An antibody against this site must match two kinds of chemistry at once: exposed proline, leucine and tryptophan side chains that offer nonpolar contact, and charged groups that are costly to remove from water without a partner. The target is an HNH domain-containing protein from the Terrabacteria group, possibly represented here by a single domain.

Target sequence: MAKTSKSANRCVYCGSEGPLTVDHVVPISRWREFGVRRMVLDNKSNRVWACLPCNHAKGSMSPQEWFERHPDYRERFLKEAKYLSDTVKRIAGLL

Starting antibody Fv: VH: QVQLVQSGAEVKKPGASVKVSCKASGYTFDEGVINWMRQAPGQGLEWMGWILTYDGDTTYADKFQGRVTFTLDTSISTAYMELSRLRSDDTAVYYCARYVITSDKRLSEKWGQGTLVTVSS VL: DVVMTQSPLSLPVTLGQPASISCRSSQSLVFPHGKSLLHWYLQKPGQSPQLLIYLASNRAWGVPDRFSGSGSGTDFTLKISRVEAEDVGVYYCMQNTPGSSTFGQGTKLEIK

In silico complex, binder last:
């Protein structure tokens, strides 16, 4: 029997299927601004699946900037993003 | 800086299998998606599917479903594509490719150099 | 599958002159946000393909600004404002909407 590992193929933000990319919820390039070490952000606990359009549109925005522009994305993100660290959640304004 | 280096050319007989490797360097291996494509001689590009290096989830193009398998060895930053029950029309150059987000937040995509697989009777 | 149709298939161009390549899809490529999942590649002689334009109009890293992309939905255009010798090769459009990815047939650009 052929095995396929297609458990989740949807953007954590907009919910669309499509070309998935890995998005760092808190942008790595701004690690100094958030007062954490780069390695805290360059970590699985800061990674989610996002479609290419969302990843592009988000760019280097902080998660708070991003969710201010897209409150509906925040709602889905809260339901779908698993395994984020408390540090990432706090920076994102989710704790 | 980011490089994808593929295994060397192969000659196979019909009915055999081939396994092409794609080794990544210059970035964290578990931060992306590896796409696989092929290009038959004198023909255009054909997408075969992708694998998420983060958790190993795969998607295969319908044409290859049941004949192709993508795998990873994260300890050596390498992705593999195995194609079984080879036919002469599987003769092609096989490519791996991945997205890279640059420091200026623009998209880049790096392609391996290609692996020629020749299937001949 | 979504069929991608390019024109022209052969494009001889004089150095320094503009070039334009058309790509048409059999289905709308519009994704949520209004972005089109359409990308352009160049395969130079003897090389692997390289990404030029993503999401119809965004230049990939390192791509000169003489390359531009436009269009939405089903009709897309790649333009080169002034063709240089290094631009020789085969240009492909590619779509990656959910389900599958497909490439156009290619447009061979040559210096005449």

All structures and binding changes are predictions of a computational model, not observations. Residues are numbered sequentially along each chain, without an antibody numbering scheme. Each mutant is made from and compared with the parent sequence, meaning the best design up to that point.

## Mutant 1: light-chain 33 and 39

Light-chain H33→W replaces a histidine that lies against target P53, C54 and Y73 and hydrogen-bonds to Y73, while light-chain H39→I replaces one that grazes target L52. Introduce both, and the prediction is a steep decline in binding. No reliable pose emerges. Tryptophan may be too large for the histidine's niche, although the two mutations cannot be separated.

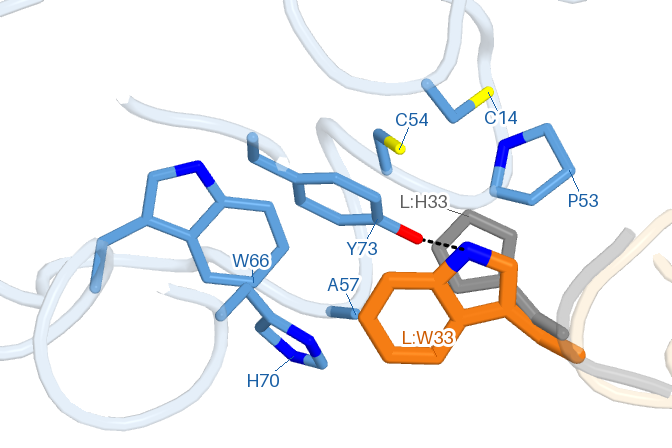
Light-chain H33→W, with the old side chain in gray, the new one in orange, and target residues including P53, C54 and Y73 in blue. Here and below, any dashes link polar atoms that lie close in one sampled model; a bond that most other predictions lack is treated as absent in the text.

## Mutant 2: light-chain 31 and 58

Light-chain F31→K removes a ring covering target S16, G18, C51 and P53, and light-chain N58→Y removes an amide hydrogen-bonded to target H56. The mutant is modelled as a severely compromised binder and cannot be placed with confidence. Burying a charge or losing the hydrogen bond could be responsible.

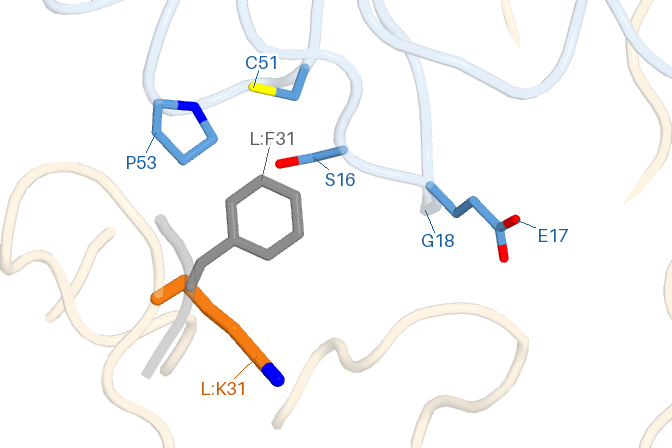
Light-chain F31→K beside target S16, G18, C51 and P53.

## Mutant 3: heavy-chain 30 and 31

Heavy-chain D30→E and E31→Y alter acids that both form salt bridges with target R47; E31 also hydrogen-bonds to target H24 and sits near the like-charged D42. In this binder, the pair does not appreciably alter predicted binding. The new glutamate only brushes target K44, the tyrosine rests on target R47, V48 and W49, and heavy-chain K105 gains a salt bridge to target D23. These gains may offset the lost polar contacts.

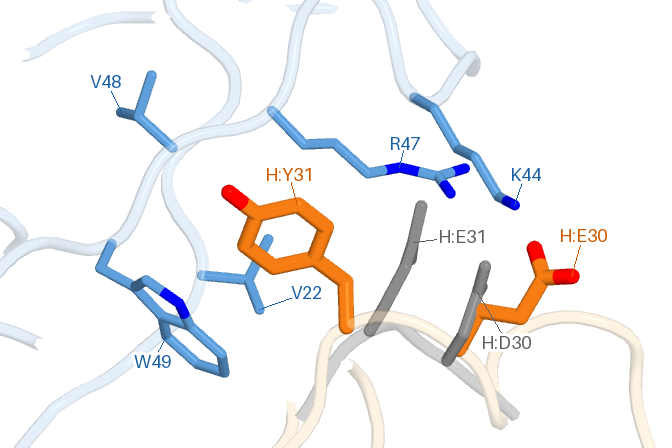
Heavy-chain D30→E and E31→Y near target K44, R47 and W49, with the old binder superposed on the new pose.

## Mutant 4: light-chain 33 and 54

Light-chain H33→D changes the histidine at target P53, C54 and Y73, and light-chain Y54→T shortens a framework residue that contacts and hydrogen-bonds to target H56. Together they bring a large decline in computed binding, with no dependable pose. Small polar side chains probably cannot replace the contact that one or both rings supply.

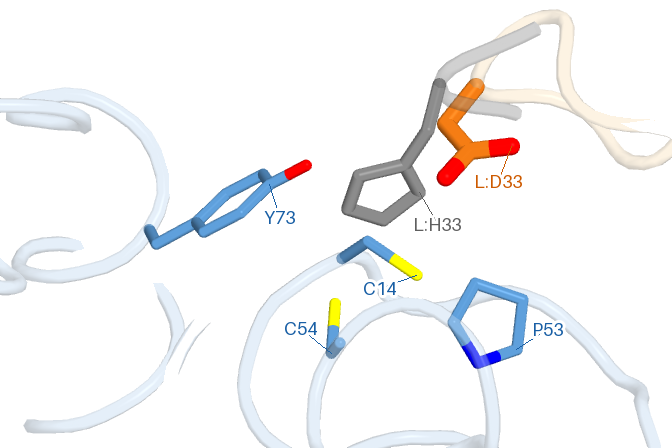
Light-chain H33→D beside target C14, P53, C54 and Y73.

## Mutant 5: heavy-chain 108

Heavy-chain S108→D alters a CDR-H3 residue without persistent target contact. The mutant behaves as an improved binder in the model and becomes the parent sequence. The aspartate makes no lasting contact either, so the contacts do not explain the gain.

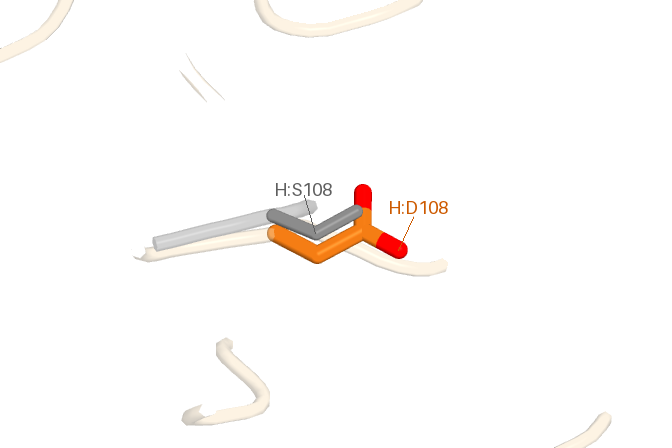
Heavy-chain S108→D, with no target residue near enough to draw.

## Mutant 6: heavy-chain 99 and light-chain 55

Heavy-chain Y99→F takes the hydroxyl from a ring touching target T21, and light-chain L55→D replaces a leucine set against target L52, P53 and H56. The combination sharply reduces predicted binding and leaves the pose uncertain. A carboxylate on this largely nonpolar patch is the likelier cause, though neither mutation is tested alone.

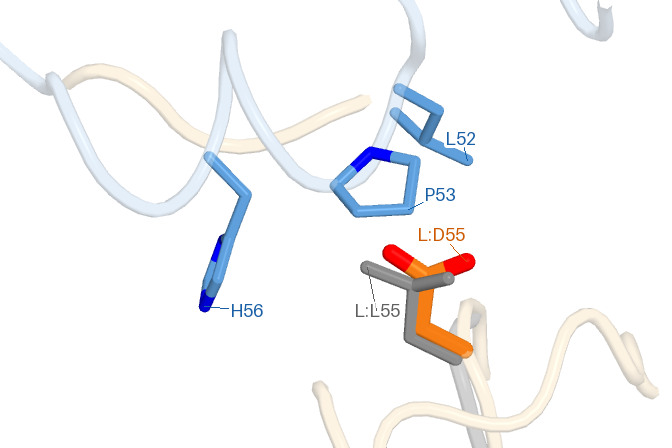
Light-chain L55→D near target L52, P53 and H56, with the mutant superposed on the earlier design's pose.

## Mutant 7: light-chain 98

Light-chain P98→H replaces a CDR-L3 proline resting on target E17. Introduce it, and modelled binding falls steeply. The histidine scarcely reaches E17, and heavy-chain D57 loses its hydrogen bond to target N9. Proline restricts the backbone and may hold a loop shape on which neighbouring contacts depend.

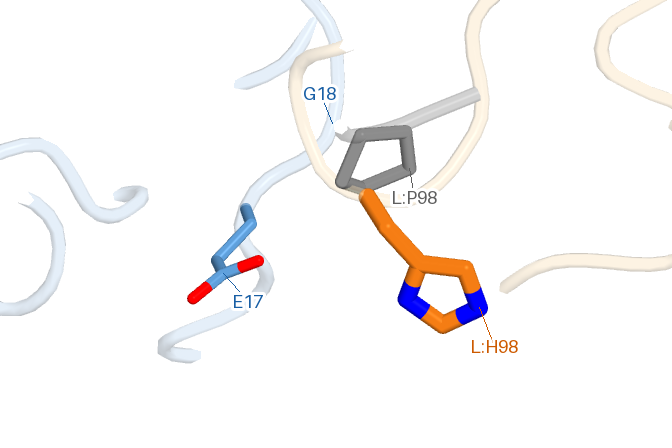
Light-chain P98→H beside target E17 and G18.

## Mutant 8: heavy-chain 52 and light-chain 31

Heavy-chain L52→I alters a residue now touching target N9, and light-chain F31→Y adds a hydroxyl to the ring over target S16, G18, C51 and P53. The mutant is predicted to be about equivalent to the parent sequence, which is kept. Isoleucine adds contact with target W49, while tyrosine loses target C51 but hydrogen-bonds to S16 and the G18 backbone. Such bonds may merely repay the cost of displacing water.

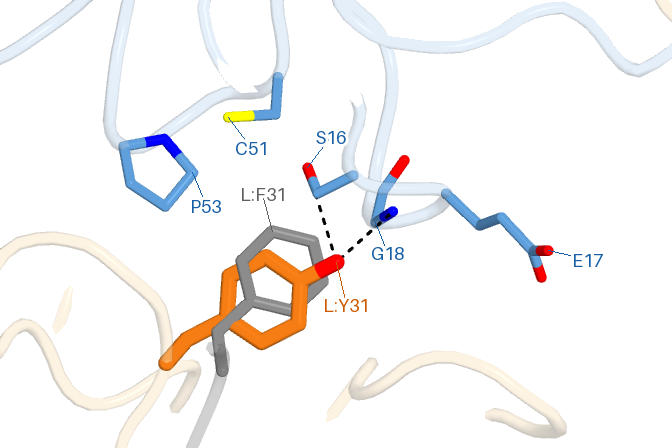
Light-chain F31→Y beside target S16, G18, C51 and P53.

## Mutant 9: heavy-chain 55 and light-chain 37

Heavy-chain D55→T changes an acid that skims target T4 and A8, and light-chain L37→F enlarges a leucine seated on target P19 and P53. In this binder, the pair greatly reduces expected binding, and no trustworthy pose results. Crowding at the prolines is plausible, but the lost charge may also matter.

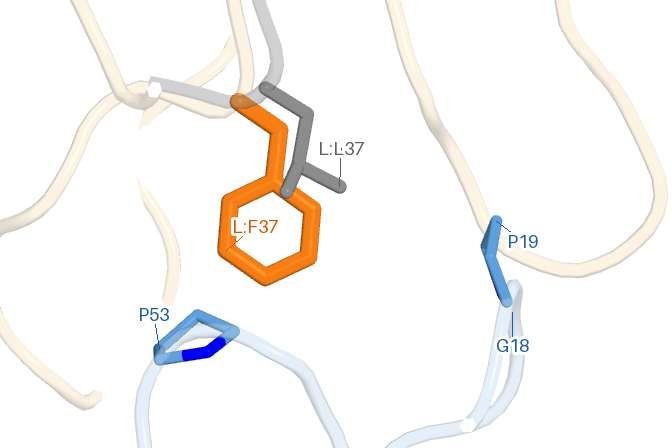
Light-chain L37→F beside target G18, P19 and P53.

## Mutant 10: heavy-chain 54 and light-chain 55

Heavy-chain Y54→W enlarges a ring in marginal contact with target M1, A2 and W49, and light-chain L55→M replaces the leucine at target L52, P53 and H56. The result is essentially no shift in predicted binding. Tryptophan settles against target T4 and W49, and methionine keeps the leucine's partners. Set beside the earlier aspartate, this suggests that light-chain 55 needs nonpolar character more than an exact shape.

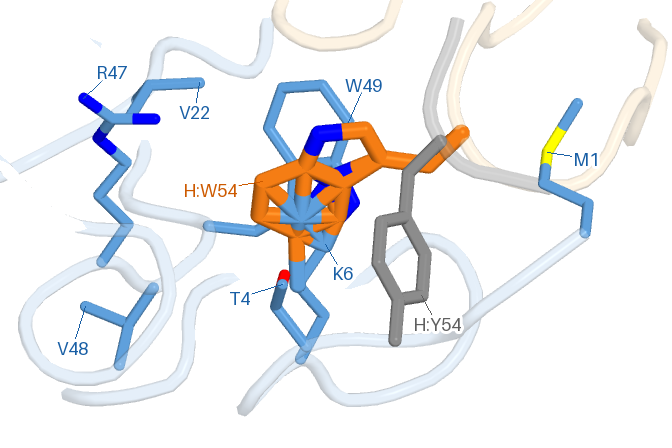
Heavy-chain Y54→W near target T4, K6, R47 and W49.

## Mutant 11: heavy-chain 101 and 103

Heavy-chain I101→M changes a residue that just reaches target V22 and N55, and heavy-chain S103→E changes one with no stable contact. The mutant is computed to be an improved binder, and both mutations enter the parent sequence. Methionine lies against target N55, while glutamate meets target I28 and forms a salt bridge with R38. The longer reach of either or both may explain the gain, which comes despite heavy-chain K105 approaching the like-charged target K58.

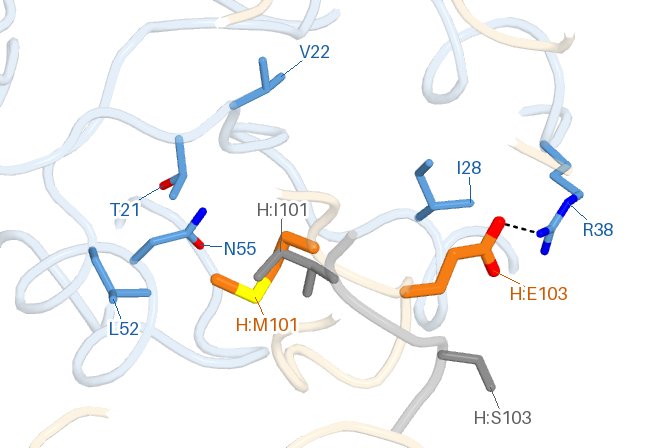
Heavy-chain I101→M and S103→E near target V22, I28, R38 and N55.

## Mutant 12: heavy-chain 30

Heavy-chain D30→S removes an acid that now pairs with target K44. The mutation leaves predicted binding about the same and is not retained. Serine finds no regular partner; elsewhere, light-chain H33 exchanges target C14 for C54 and A57, and light-chain K35 leaves target P53. The salt bridge appears to be worth little, as is common for exposed ion pairs.

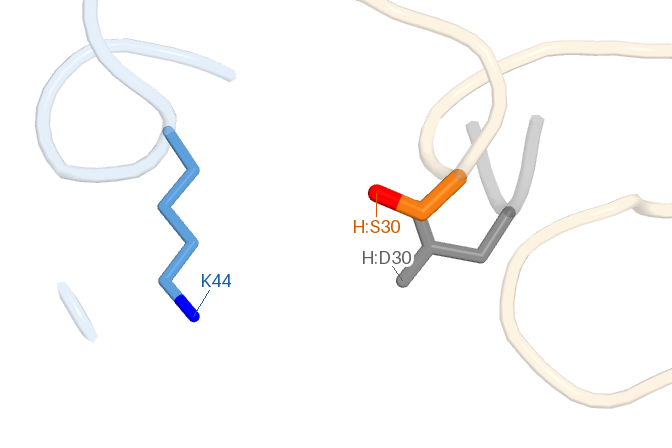
Heavy-chain D30→S beside target K44.

## Mutant 13: heavy-chain 54 and light-chain 37

Heavy-chain Y54→K replaces a ring lightly touching target W49, and light-chain L37→A truncates the leucine on target P19 and P53. Introduce these, and computed binding declines sharply. Lysine lies along W49, but alanine loses both prolines. The pose shifts, and light-chain F31 leaves target S16. Lost proline contact is a likely cause, although the lysine may contribute.

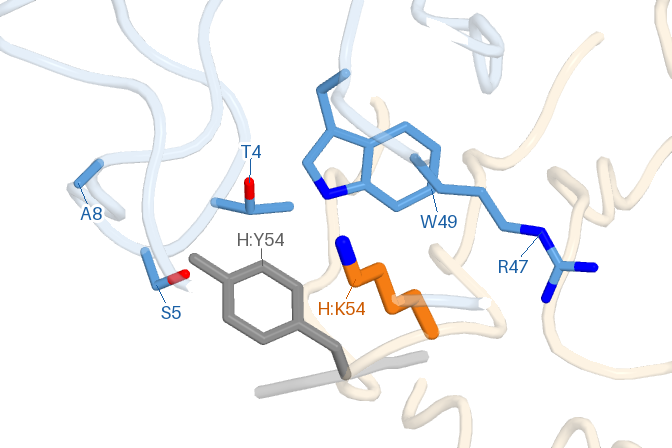
Heavy-chain Y54→K near target T4, R47 and W49.

## Mutant 14: heavy-chain 27 and 99

Heavy-chain Y27→V alters a residue without sustained target contact, and heavy-chain Y99→W expands the ring on target T21. In the model, the mutant binds much like the parent sequence, which stands. Valine remains out of contact, while tryptophan spans target P19, T21 and L52. There seems to be room for a larger ring, without evident benefit in this pairing.

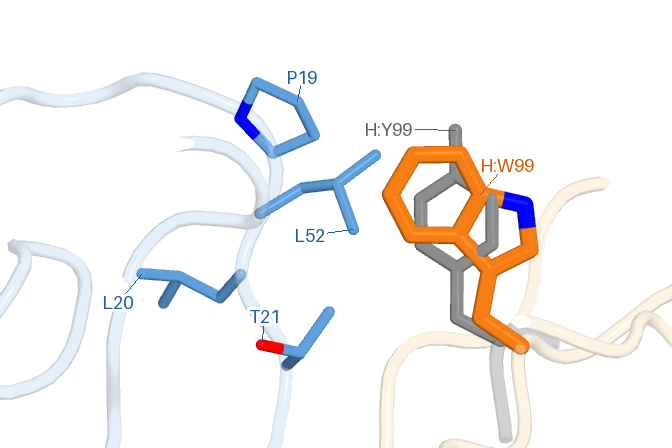
Heavy-chain Y99→W beside target P19, L20, T21 and L52.

## Mutant 15: light-chain 37 and 98

Light-chain L37→V shortens the leucine on target P19 and P53, and light-chain P98→H again replaces the proline at target E17. The pair strongly reduces predicted binding. Valine keeps both proline contacts, but histidine only grazes E17, heavy-chain D57 again loses its bond to target N9, and heavy-chain Y99 leaves target T21. Since P98→H alone causes a large loss, it could account for this one, leaving the valine's effect unknown.

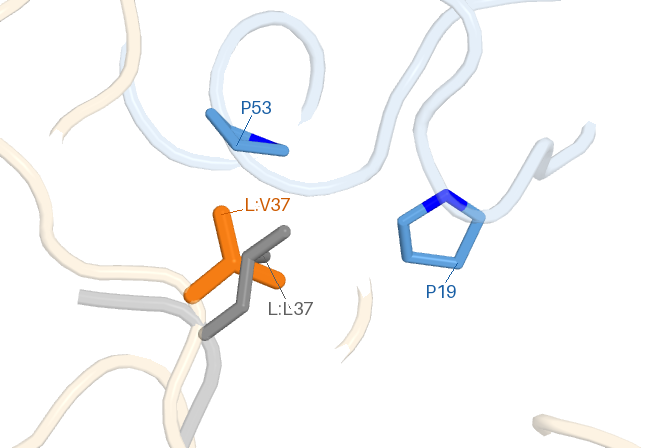
Light-chain L37→V beside target P19 and P53.

## Mutant 16: heavy-chain 52 and light-chain 32

Heavy-chain L52→D replaces a leucine now against target W49, and light-chain P32→V replaces a proline lacking consistent target contact. Introduce both, and predicted binding improves, so both are kept. Aspartate retains the W49 contact and forms a salt bridge with target K6, while valine meets target C14 and P53. Heavy-chain E31 and Y54 gain hydrogen bonds to target T4, although light-chain H33 and Y54 lose packing against target C14 and H56, respectively. Charge pairing, added nonpolar contact or both may underlie the gain.

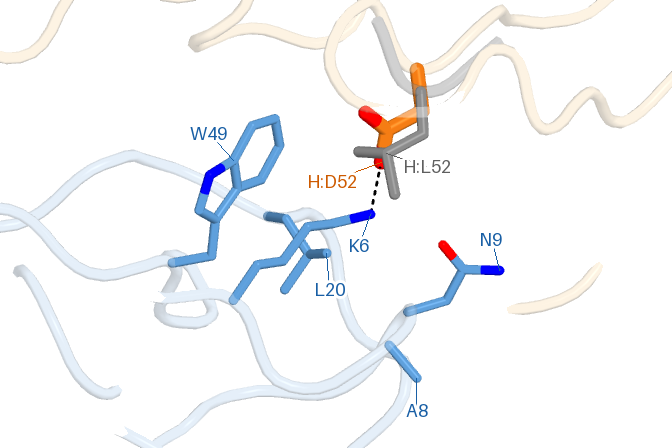
Heavy-chain L52→D near target K6, N9 and W49.

## The resulting design and the demands of the site

The best design carries heavy-chain L52→D, I101→M, S103→E and S108→D with light-chain P32→V. It is predicted to bind far better than the starting Fv, through a confidently modelled interface.

Final sequence: VH: QVQLVQSGAEVKKPGASVKVSCKASGYTFDEGVINWMRQAPGQGLEWMGWIDTYDGDTTYADKFQGRVTFTLDTSISTAYMELSRLRSDDTAVYYCARYVMTEDKRLDEKWGQGTLVTVSS VL: DVVMTQSPLSLPVTLGQPASISCRSSQSLVFVHGKSLLHWYLQKPGQSPQLLIYLASNRAWGVPDRFSGSGSGTDFTLKISRVEAEDVGVYYCMQNTPGSSTFGQGTKLEIK

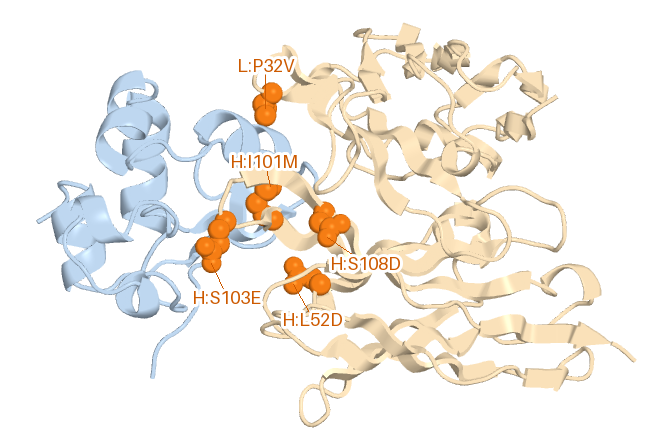
The whole final complex, with the target in pale blue, the binder in pale orange and the side chains that differ from the start as orange spheres.

The predictions favor a closely fitted, mostly nonpolar light-chain surface over target P19, L52, P53 and H56. On the light chain, this means phenylalanine or tyrosine at 31, valine at 32, histidine at 33, leucine at 37, leucine or methionine at 55 and proline at 98, with Y54 and N58 retained. Every large predicted loss involves a mutation on this surface, so new charges and major size changes there are best avoided. Only light-chain P98→H, however, is shown to be unfavorable by itself.

On the heavy chain, the predictions favor acids at 52 and 103, facing target K6 and R38, and methionine at 101 against target N55, each supported only as part of a pair. Aspartate at 108 helps without direct contact. Heavy-chain 30 and 31 tolerate the substitutions tried, and 54 and 99 accommodate tryptophan, but extra bulk there brings no evident gain in predicted binding.